The target is a DUF3501 family protein from Pseudomonadota.

Target sequence: MNTTTNKLTPQSLWTLEHYAKVRNKFREEMIKHKKNRMVRLGENLTLHFEDVETIKYQVQEILRIEKTFEEEGILEELEAYNPLIPDGSNFKCTMMIEYPNE

Starting antibody Fv, with VH and VL each numbered sequentially: VH: QVQLVQSGAEVKKPGASVKVSCKASGYSSAPHLNHWVRQAPGQGLEWMGYINSKLARTKYAQNFQDRVTMTRDTSISTAYMELSRLRSDDTAVYYCARIYVIYETGSMEYWGQGTTVTVSS VL: DIVMSQSPSSLSASVGDRVTITCKSSQSLEYKYNGDQYLAWYQQKPGKSPKLLIYWASSLQSGVPDRFSGSGSGTDFTLTISSLQPEDFATYYCQQFFEGYTFGQGTKLEIK

Modelled complex:
């Protein structure tokens, strides 16, 4: 059941202060969650299937790195990330194509 | 493993501009911060700024604020840094470096090979 | 701007030695709500791009040997190499990322 629908809002997110307190637990859960959403295709291609939780995590992390606490900045990040959330009739994934070092 | 490939060496006269490119050798739609860091001969590392891949939002070091422009073209996984009004003390190796959000380090994990820019009269 | 000062500027040591490099910031790099330390360490060999060693002050980057460790908090940080190897010839930089991304001036490590 998707109680946050297919869009994140500022109210969907923890403040930086609160995120700091819950981050370790959330991150541990996210690592397990992501394992079920990664597909390797051969040696060079990895697909990371996104959902609202993986996108929320990425938003919380970029806000943490940049220390963005003002609503305008938060809304800008949400505008950039919300299109990556599936709407129930599609799949969204992050694709990584990597080559050997040599 | 992501490799960042930068454009080739440049020789410029004082007052000119230079534009350096930085392209990921594979493909990735993963959000990142693309930084630029330079190193003058025999000197340390100097941060110039970054561009956020998703928003094209930039943050520049104060020393470069009025001379640097950072842009990107997501369709070809390429970031650009343009430095204007060059002077001889801008002679340096210019590196791009990336912070990928999903790797959680908050730090510059991937570096380009560097682009030598020489400014001489 | 946050100023980063490294000590020593250069260092000679023998293979097997324990090496300690310090880094001081002009302001605390601690995020007061969770104690995160916004500091990283990089290694740079002559003619090469920098390489991330340590992030968030004490976390070891993947692929970096465990003889490297980071410690410290607030304004005082330390990089330690527990048993120096010949391939550790390099210049080491600390970097704050609390406000902007400022590097220390570097510490050149030479093996006797």
């Amino acid at each position: 059941m998707n109680t946050t629908t297919n869009k994140l809002t500022p109210q969907s997110l923890w403040t930086l202060e609160h995120y700091a307190k819950v981050r370790n637990k959330f991150r541990e859960e996210m690592i397990k969650h992501k394992k079920n959403r990664m597909v390797r295709l051969g040696e060079n291609l990895t697909l990371h299937f996104e959902d609202v939780e993986t996108i929320k995590y990425q938003v919380q992390e970029i806000l943490r790195i940049e220390k963005t606490f003002e609503e305008e900045g938060i809304l800008e990040e949400l505008e950039a990330y919300n299109p990556l959330i599936p709407d129930g009739s599609n799949f969204k994934c992050t694709m990584m194509i990597e080559y050997p070092n040599e | 493993q992501v490799q960042l490939v930068q454009s080739g060496a440049e020789v410029k006269k004082p007052g000119a501009s230079v534009k350096v490119s930085c392209k990921a050798s594979g493909y990735s739609s993963a959000p990142h911060l693309n930084h630029w860091v330079r190193q003058a001969p025999g000197q340390g590392l100097e941060w110039m700024g970054y561009i956020n891949s998703k928003l094209a939002r930039t943050k520049y070091a104060q020393n470069f604020q009025d001379r640097v422009t950072m842009t990107r073209d997501t369709s070809i996984s390429t970031a650009y840094m343009e430095l204007s009004r060059l002077r001889s003390d801008d002679t340096a190796v210019y590196y791009c470096a990336r912070i990928y959000v999903i790797y959680e380090t908050g730090s510059m994990e991937y570096w380009g090979q560097g682009t030598t820019v020489t400014v001489s009269s | 701007d946050i100023v980063m000062s490294q000590s020593p500027s250069s260092l000679s040591a023998s293979v097997g030695d324990r090496v300690t490099i310090t880094c001081k910031s002009s302001q605390s790099l601690e995020y007061k709500y969770n104690g995160d330390q916004y500091l990283a360490w990089y290694q740079q060999k002559p003619g090469k791009s920098p390489k991330l060693l340590i992030y968030w002050a004490s976390s070891l980057q993947s692929g970096v040997p465990d003889r490297f460790s980071g410690s410290g908090s607030g304004t005082d940080f330390t990089l330690t190499i527990s048993s120096l190897q010949p391939e550790d010839f390099a210049t080491y930089y600390c970097q704050q990322f609390f406000e902007g991304y400022t590097f220390g001036q570097g510490t050149k490590l030479e093996i006797k």

All structures and binding effects here come from computation rather than measurement.

## Mutant 1

With VH L55S, would the antibody hold the target more firmly? Yes, the prediction is a firmer hold. In CDR-H2, L55 rests against target E76, E77 and A80, whereas serine hydrogen-bonds to E77. A small polar group probably suits this acidic helix better than a hydrocarbon does. The mutation is carried forward.

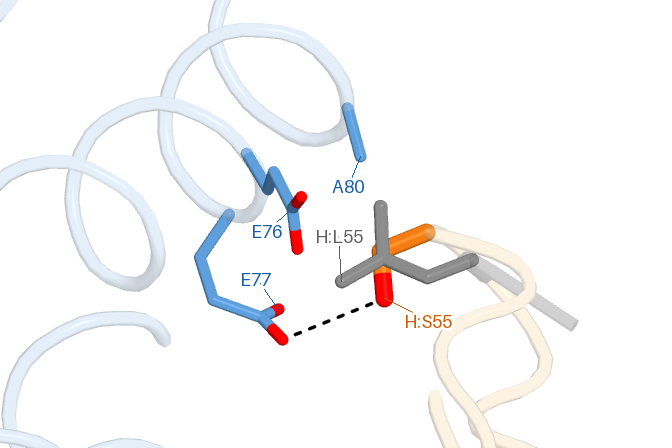
VH L55S beside target E76, E77 and A80, with the old side chain gray, the new one orange and target residues blue. Only one of the repeated predictions is pictured each time, with dashes for its possible hydrogen bonds; a bond that most other predictions lack is treated as absent in the text.

## Mutant 2

Is binding enhanced by VH I99H, V101I and Y103S together? Yes, modelled binding improves. Within CDR-H3, H99 now reaches target I65, and I101 lies against target E61, I62 and I65, where valine met Q58 and I62. S103 gives up the tyrosine's hydrogen bond to target E98. This comparison cannot divide the credit, and all three mutations are kept.

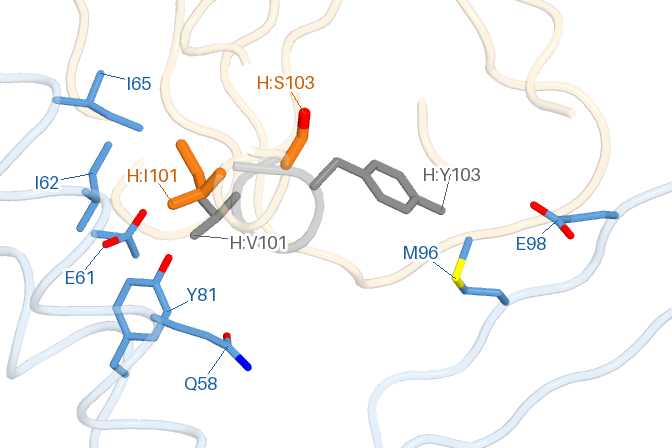
VH V101I and Y103S with target Q58, E61, I62, I65 and E98.

## Mutant 3

Is binding gained or reduced with VL Y31F, D36R and F97Y? Reduced, by prediction. In CDR-L1, F31 keeps its contact with target K67 and adds L16, while position 36 has no stable partner before or after. Position 97 in CDR-L3 only grazes the target either way. These contacts do not explain the decline, and the mutant is dropped.

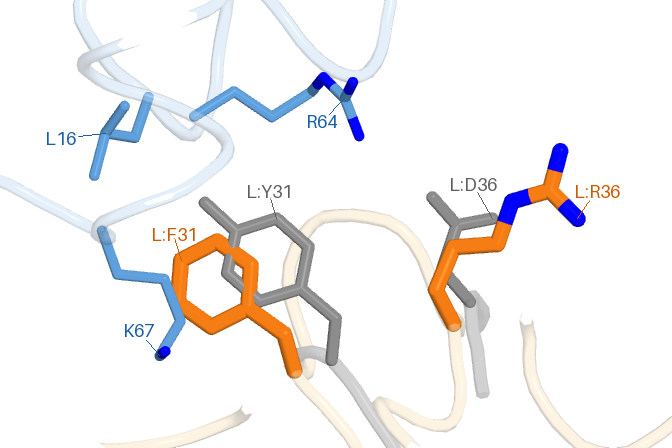
VL Y31F and D36R with target L16, R64 and K67.

## Mutant 4

Would VL Y33T bind more weakly than the best design so far, or more strongly? Weaker binding is expected. This CDR-L1 tyrosine covers target L16 and E17, but threonine reaches only E17. The short side chain probably leaves the leucine's hydrophobic surface exposed, so Y33 stays.

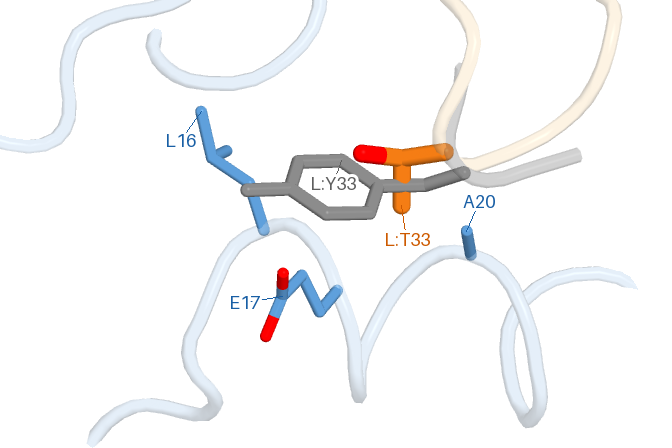
VL Y33T with target L16, E17 and A20.

## Mutant 5

Would VH Y27G and E104D give a firmer hold? No, the computed hold is about the same. In CDR-H1, glycine loses the ring's packing against target M95 and I97 but keeps the backbone hydrogen bond to I97. In CDR-H3, D104 retains the salt bridge to target R27 and adds one to R23. Loss and gain may cancel, or both may matter little. Neither mutation is kept.

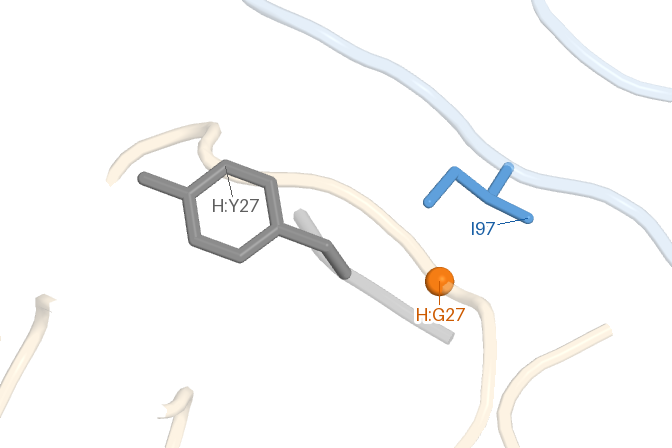
VH Y27G near target I97, with the old binder laid onto the new pose.

## Mutant 6

Does the reversion VH H99I enhance binding? No, predicted binding is essentially unaltered. Isoleucine loses the histidine's contact with target I65, while VH R57 gains a salt bridge to target E66. Histidine therefore seems unnecessary for the gain in mutant 2, although it remains in the design.

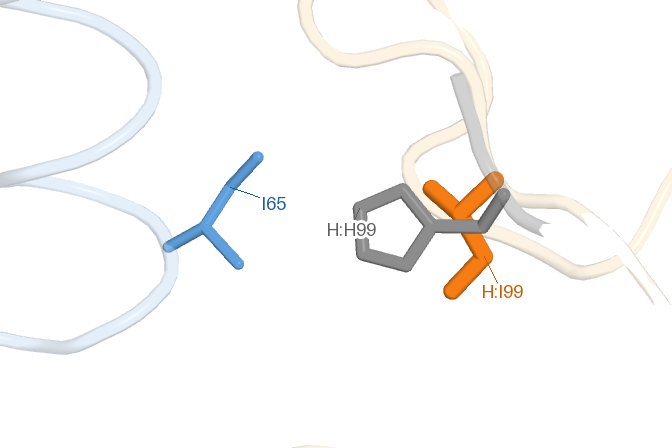
VH H99I beside target I65.

## Mutant 7

Does VH I101Y raise binding or lower it? It lowers computed binding. Tyrosine keeps target I62 and hydrogen-bonds to E66, but loses E61 and I65. Nearby, VH L33 comes away from target I62, and VH R57 loses its salt bridge to target E76. The ring may be too bulky to sit against this helix without disturbing its neighbours. I101 stays.

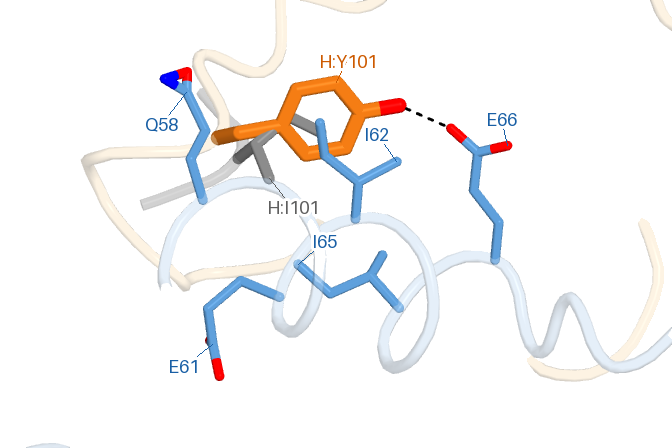
VH I101Y with target Q58, E61, I62, I65 and E66.

## Mutant 8

Would VH S29N and S55D with VL F98Q bind more weakly or more strongly? More weakly, the prediction says. VH N29 keeps the hydrogen bonding to target M95 and adds contacts with C93 and T94. However, VH D55 puts a negative charge beside target E77, and VL Q98 loses the ring's packing against target K67 while retaining the backbone hydrogen bond. Repulsion and lost packing are both plausible causes, but neither is isolated. The mutant is dropped.

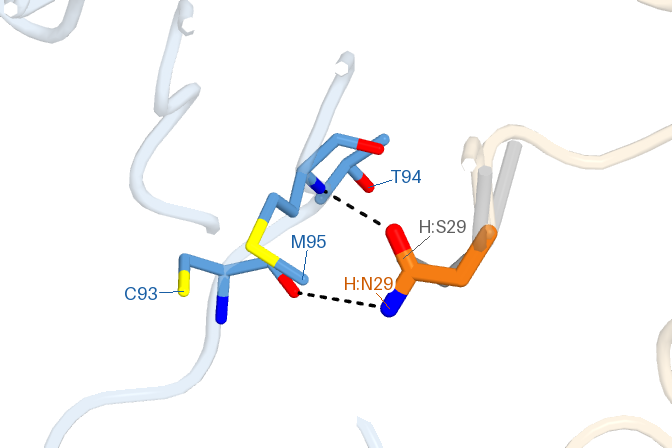
VH S29N with target C93, T94 and M95.

## Mutant 9

If it carried VH S28D, would the antibody grip more firmly? No, about as firmly as before in the model. Serine and aspartate at this CDR-H1 position both merely brush target M95 and M96, so the added charge probably has little to act on. S28 stays.

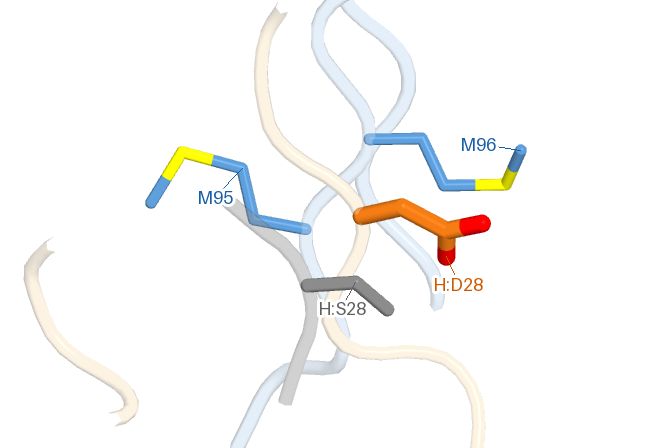
VH S28D with target M95 and M96.

## Mutant 10

Is binding enhanced by VH P31E and Y50R with VL F98W? No, it is predicted to be much the same. VH E31 adds a hydrogen bond to target Y81, and VH R50 replaces the tyrosine's hydrogen bond and packing at target E66 with a salt bridge. VL W98 holds target K67 as phenylalanine did. Meanwhile VH H99 and I101 slip off target I65, perhaps offsetting any gain. None of the mutations is kept.

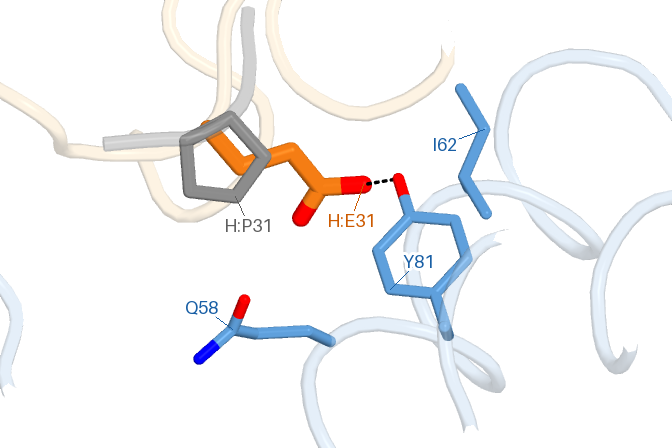
VH P31E with target Q58, I62 and Y81.

## Mutant 11

Is binding gained or reduced with VH S103G? Gained, as computed. Serine has no lasting target contact, glycine only skims target R23 and R27, and VH I101 loosens against target E61 and I65. The contacts offer no clear reason, though glycine may let CDR-H3 adopt a more favorable backbone shape. G103 joins the best design so far.

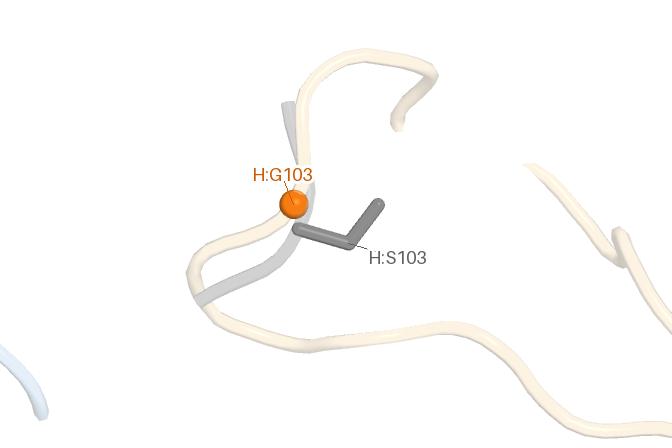
VH S103G, with no target residue close enough to be drawn.

## Mutant 12

Would the reversion VH I101V weaken binding or strengthen it? Probably neither, as the predictions are roughly equal. Valine settles against target E61, I62 and I65, which isoleucine now touches only lightly, but VH K54 loses its salt bridge to target E50. I101 is retained. Together with mutant 6, this hints that Y103S drove the gain in mutant 2, though it is not tested alone.

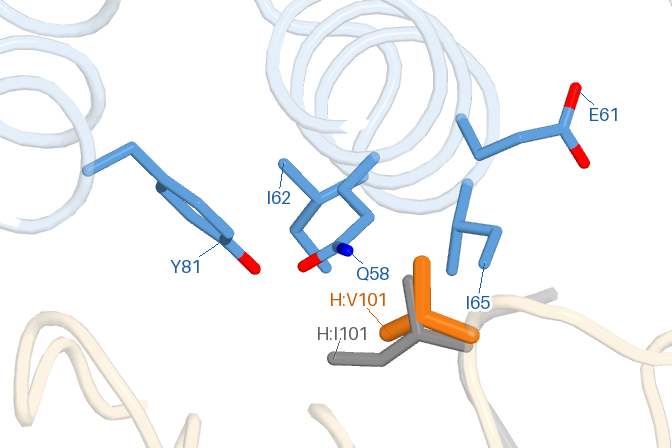
VH I101V with target Q58, E61, I62, I65 and Y81.

## Mutant 13

Would VL Y33D tighten the hold on the target? No, the predicted hold is far weaker. Like threonine, aspartate keeps target E17 and loses L16. It also brings a negative charge near that glutamate, which may explain why it fares so poorly. Y33 stays.

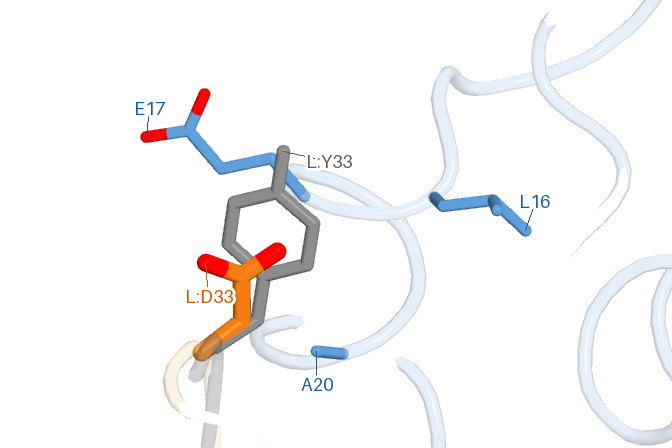
VL Y33D with target L16, E17 and A20.

## Mutant 14

Do VH I101V and G106D together enhance binding? Yes, binding is expected to improve. V101 again fits against target E61, I62 and I65. Further along CDR-H3, D106 forms a salt bridge with target R64, where glycine had no stable contact. Since I101V alone makes little difference, the aspartate probably supplies the gain. Both mutations are carried forward.

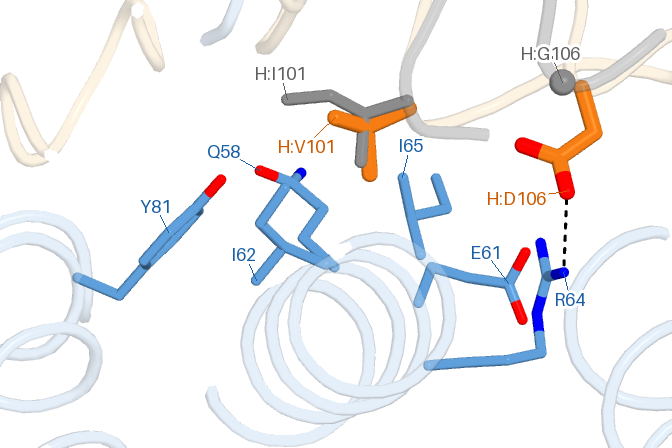
VH I101V and G106D with target E61, I62, R64 and I65.

## Mutant 15

Is binding gained or lost with VL F98Y? Neither, as modelled binding is about unchanged. Both residues hydrogen-bond to target K67 through their own backbone, an interaction that has no need of the added hydroxyl. F98 stays.

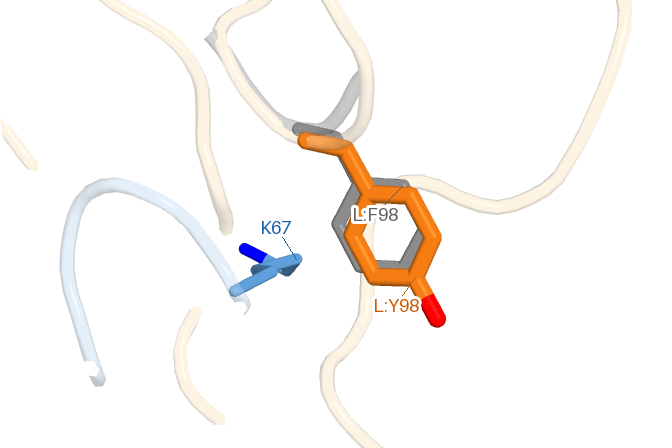
VL F98Y beside target K67.

## What the predictions favor

The best design overall is mutant 14, which differs from the start by VH L55S, I99H, Y103G and G106D. It is predicted to bind far better than the starting antibody, and its interface is modelled with confidence.

Final sequence: VH: QVQLVQSGAEVKKPGASVKVSCKASGYSSAPHLNHWVRQAPGQGLEWMGYINSKSARTKYAQNFQDRVTMTRDTSISTAYMELSRLRSDDTAVYYCARHYVIGETDSMEYWGQGTTVTVSS VL: DIVMSQSPSSLSASVGDRVTITCKSSQSLEYKYNGDQYLAWYQQKPGKSPKLLIYWASSLQSGVPDRFSGSGSGTDFTLTISSLQPEDFATYYCQQFFEGYTFGQGTKLEIK

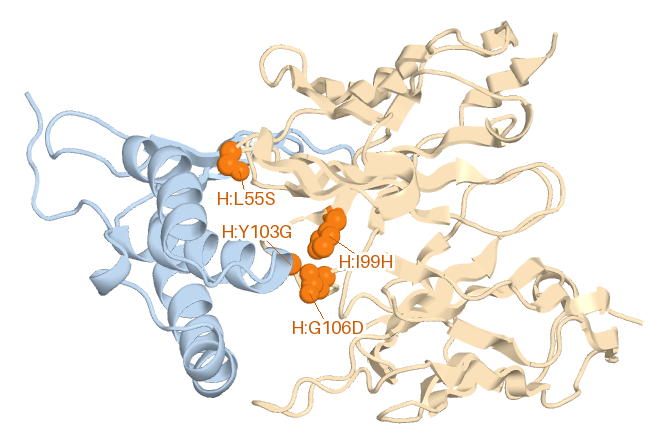
The final complex, with the target pale blue, the binder pale orange and side chains that differ from the start as orange spheres.

Along the target helix bearing E61, I62 and I65, the predictions favor a compact aliphatic residue at VH 101, either valine or isoleucine, and an aspartate at VH 106 to pair with target R64. Between them, glycine does best at VH 103. The target's acidic E66, E76 and E77 are met by polar and basic residues in CDR-H2, namely N52, S55 and R57.

At VL 33, tyrosine is favored against the target helix carrying L16 and E17, although only its E17 contact persists in the final model. VH Y27 and S29 pair with the target strand at I97 and M95, and VL F98 holds target K67. These hydrogen bonds use the backbone and survive the substitutions tried.

The predictions argue against tyrosine at VH 101, leucine at VH 55 and a short polar residue at VL 33, especially an acidic one. They also suggest keeping negative charge at VH 55 away from target E77, though that evidence comes only from a combined mutant.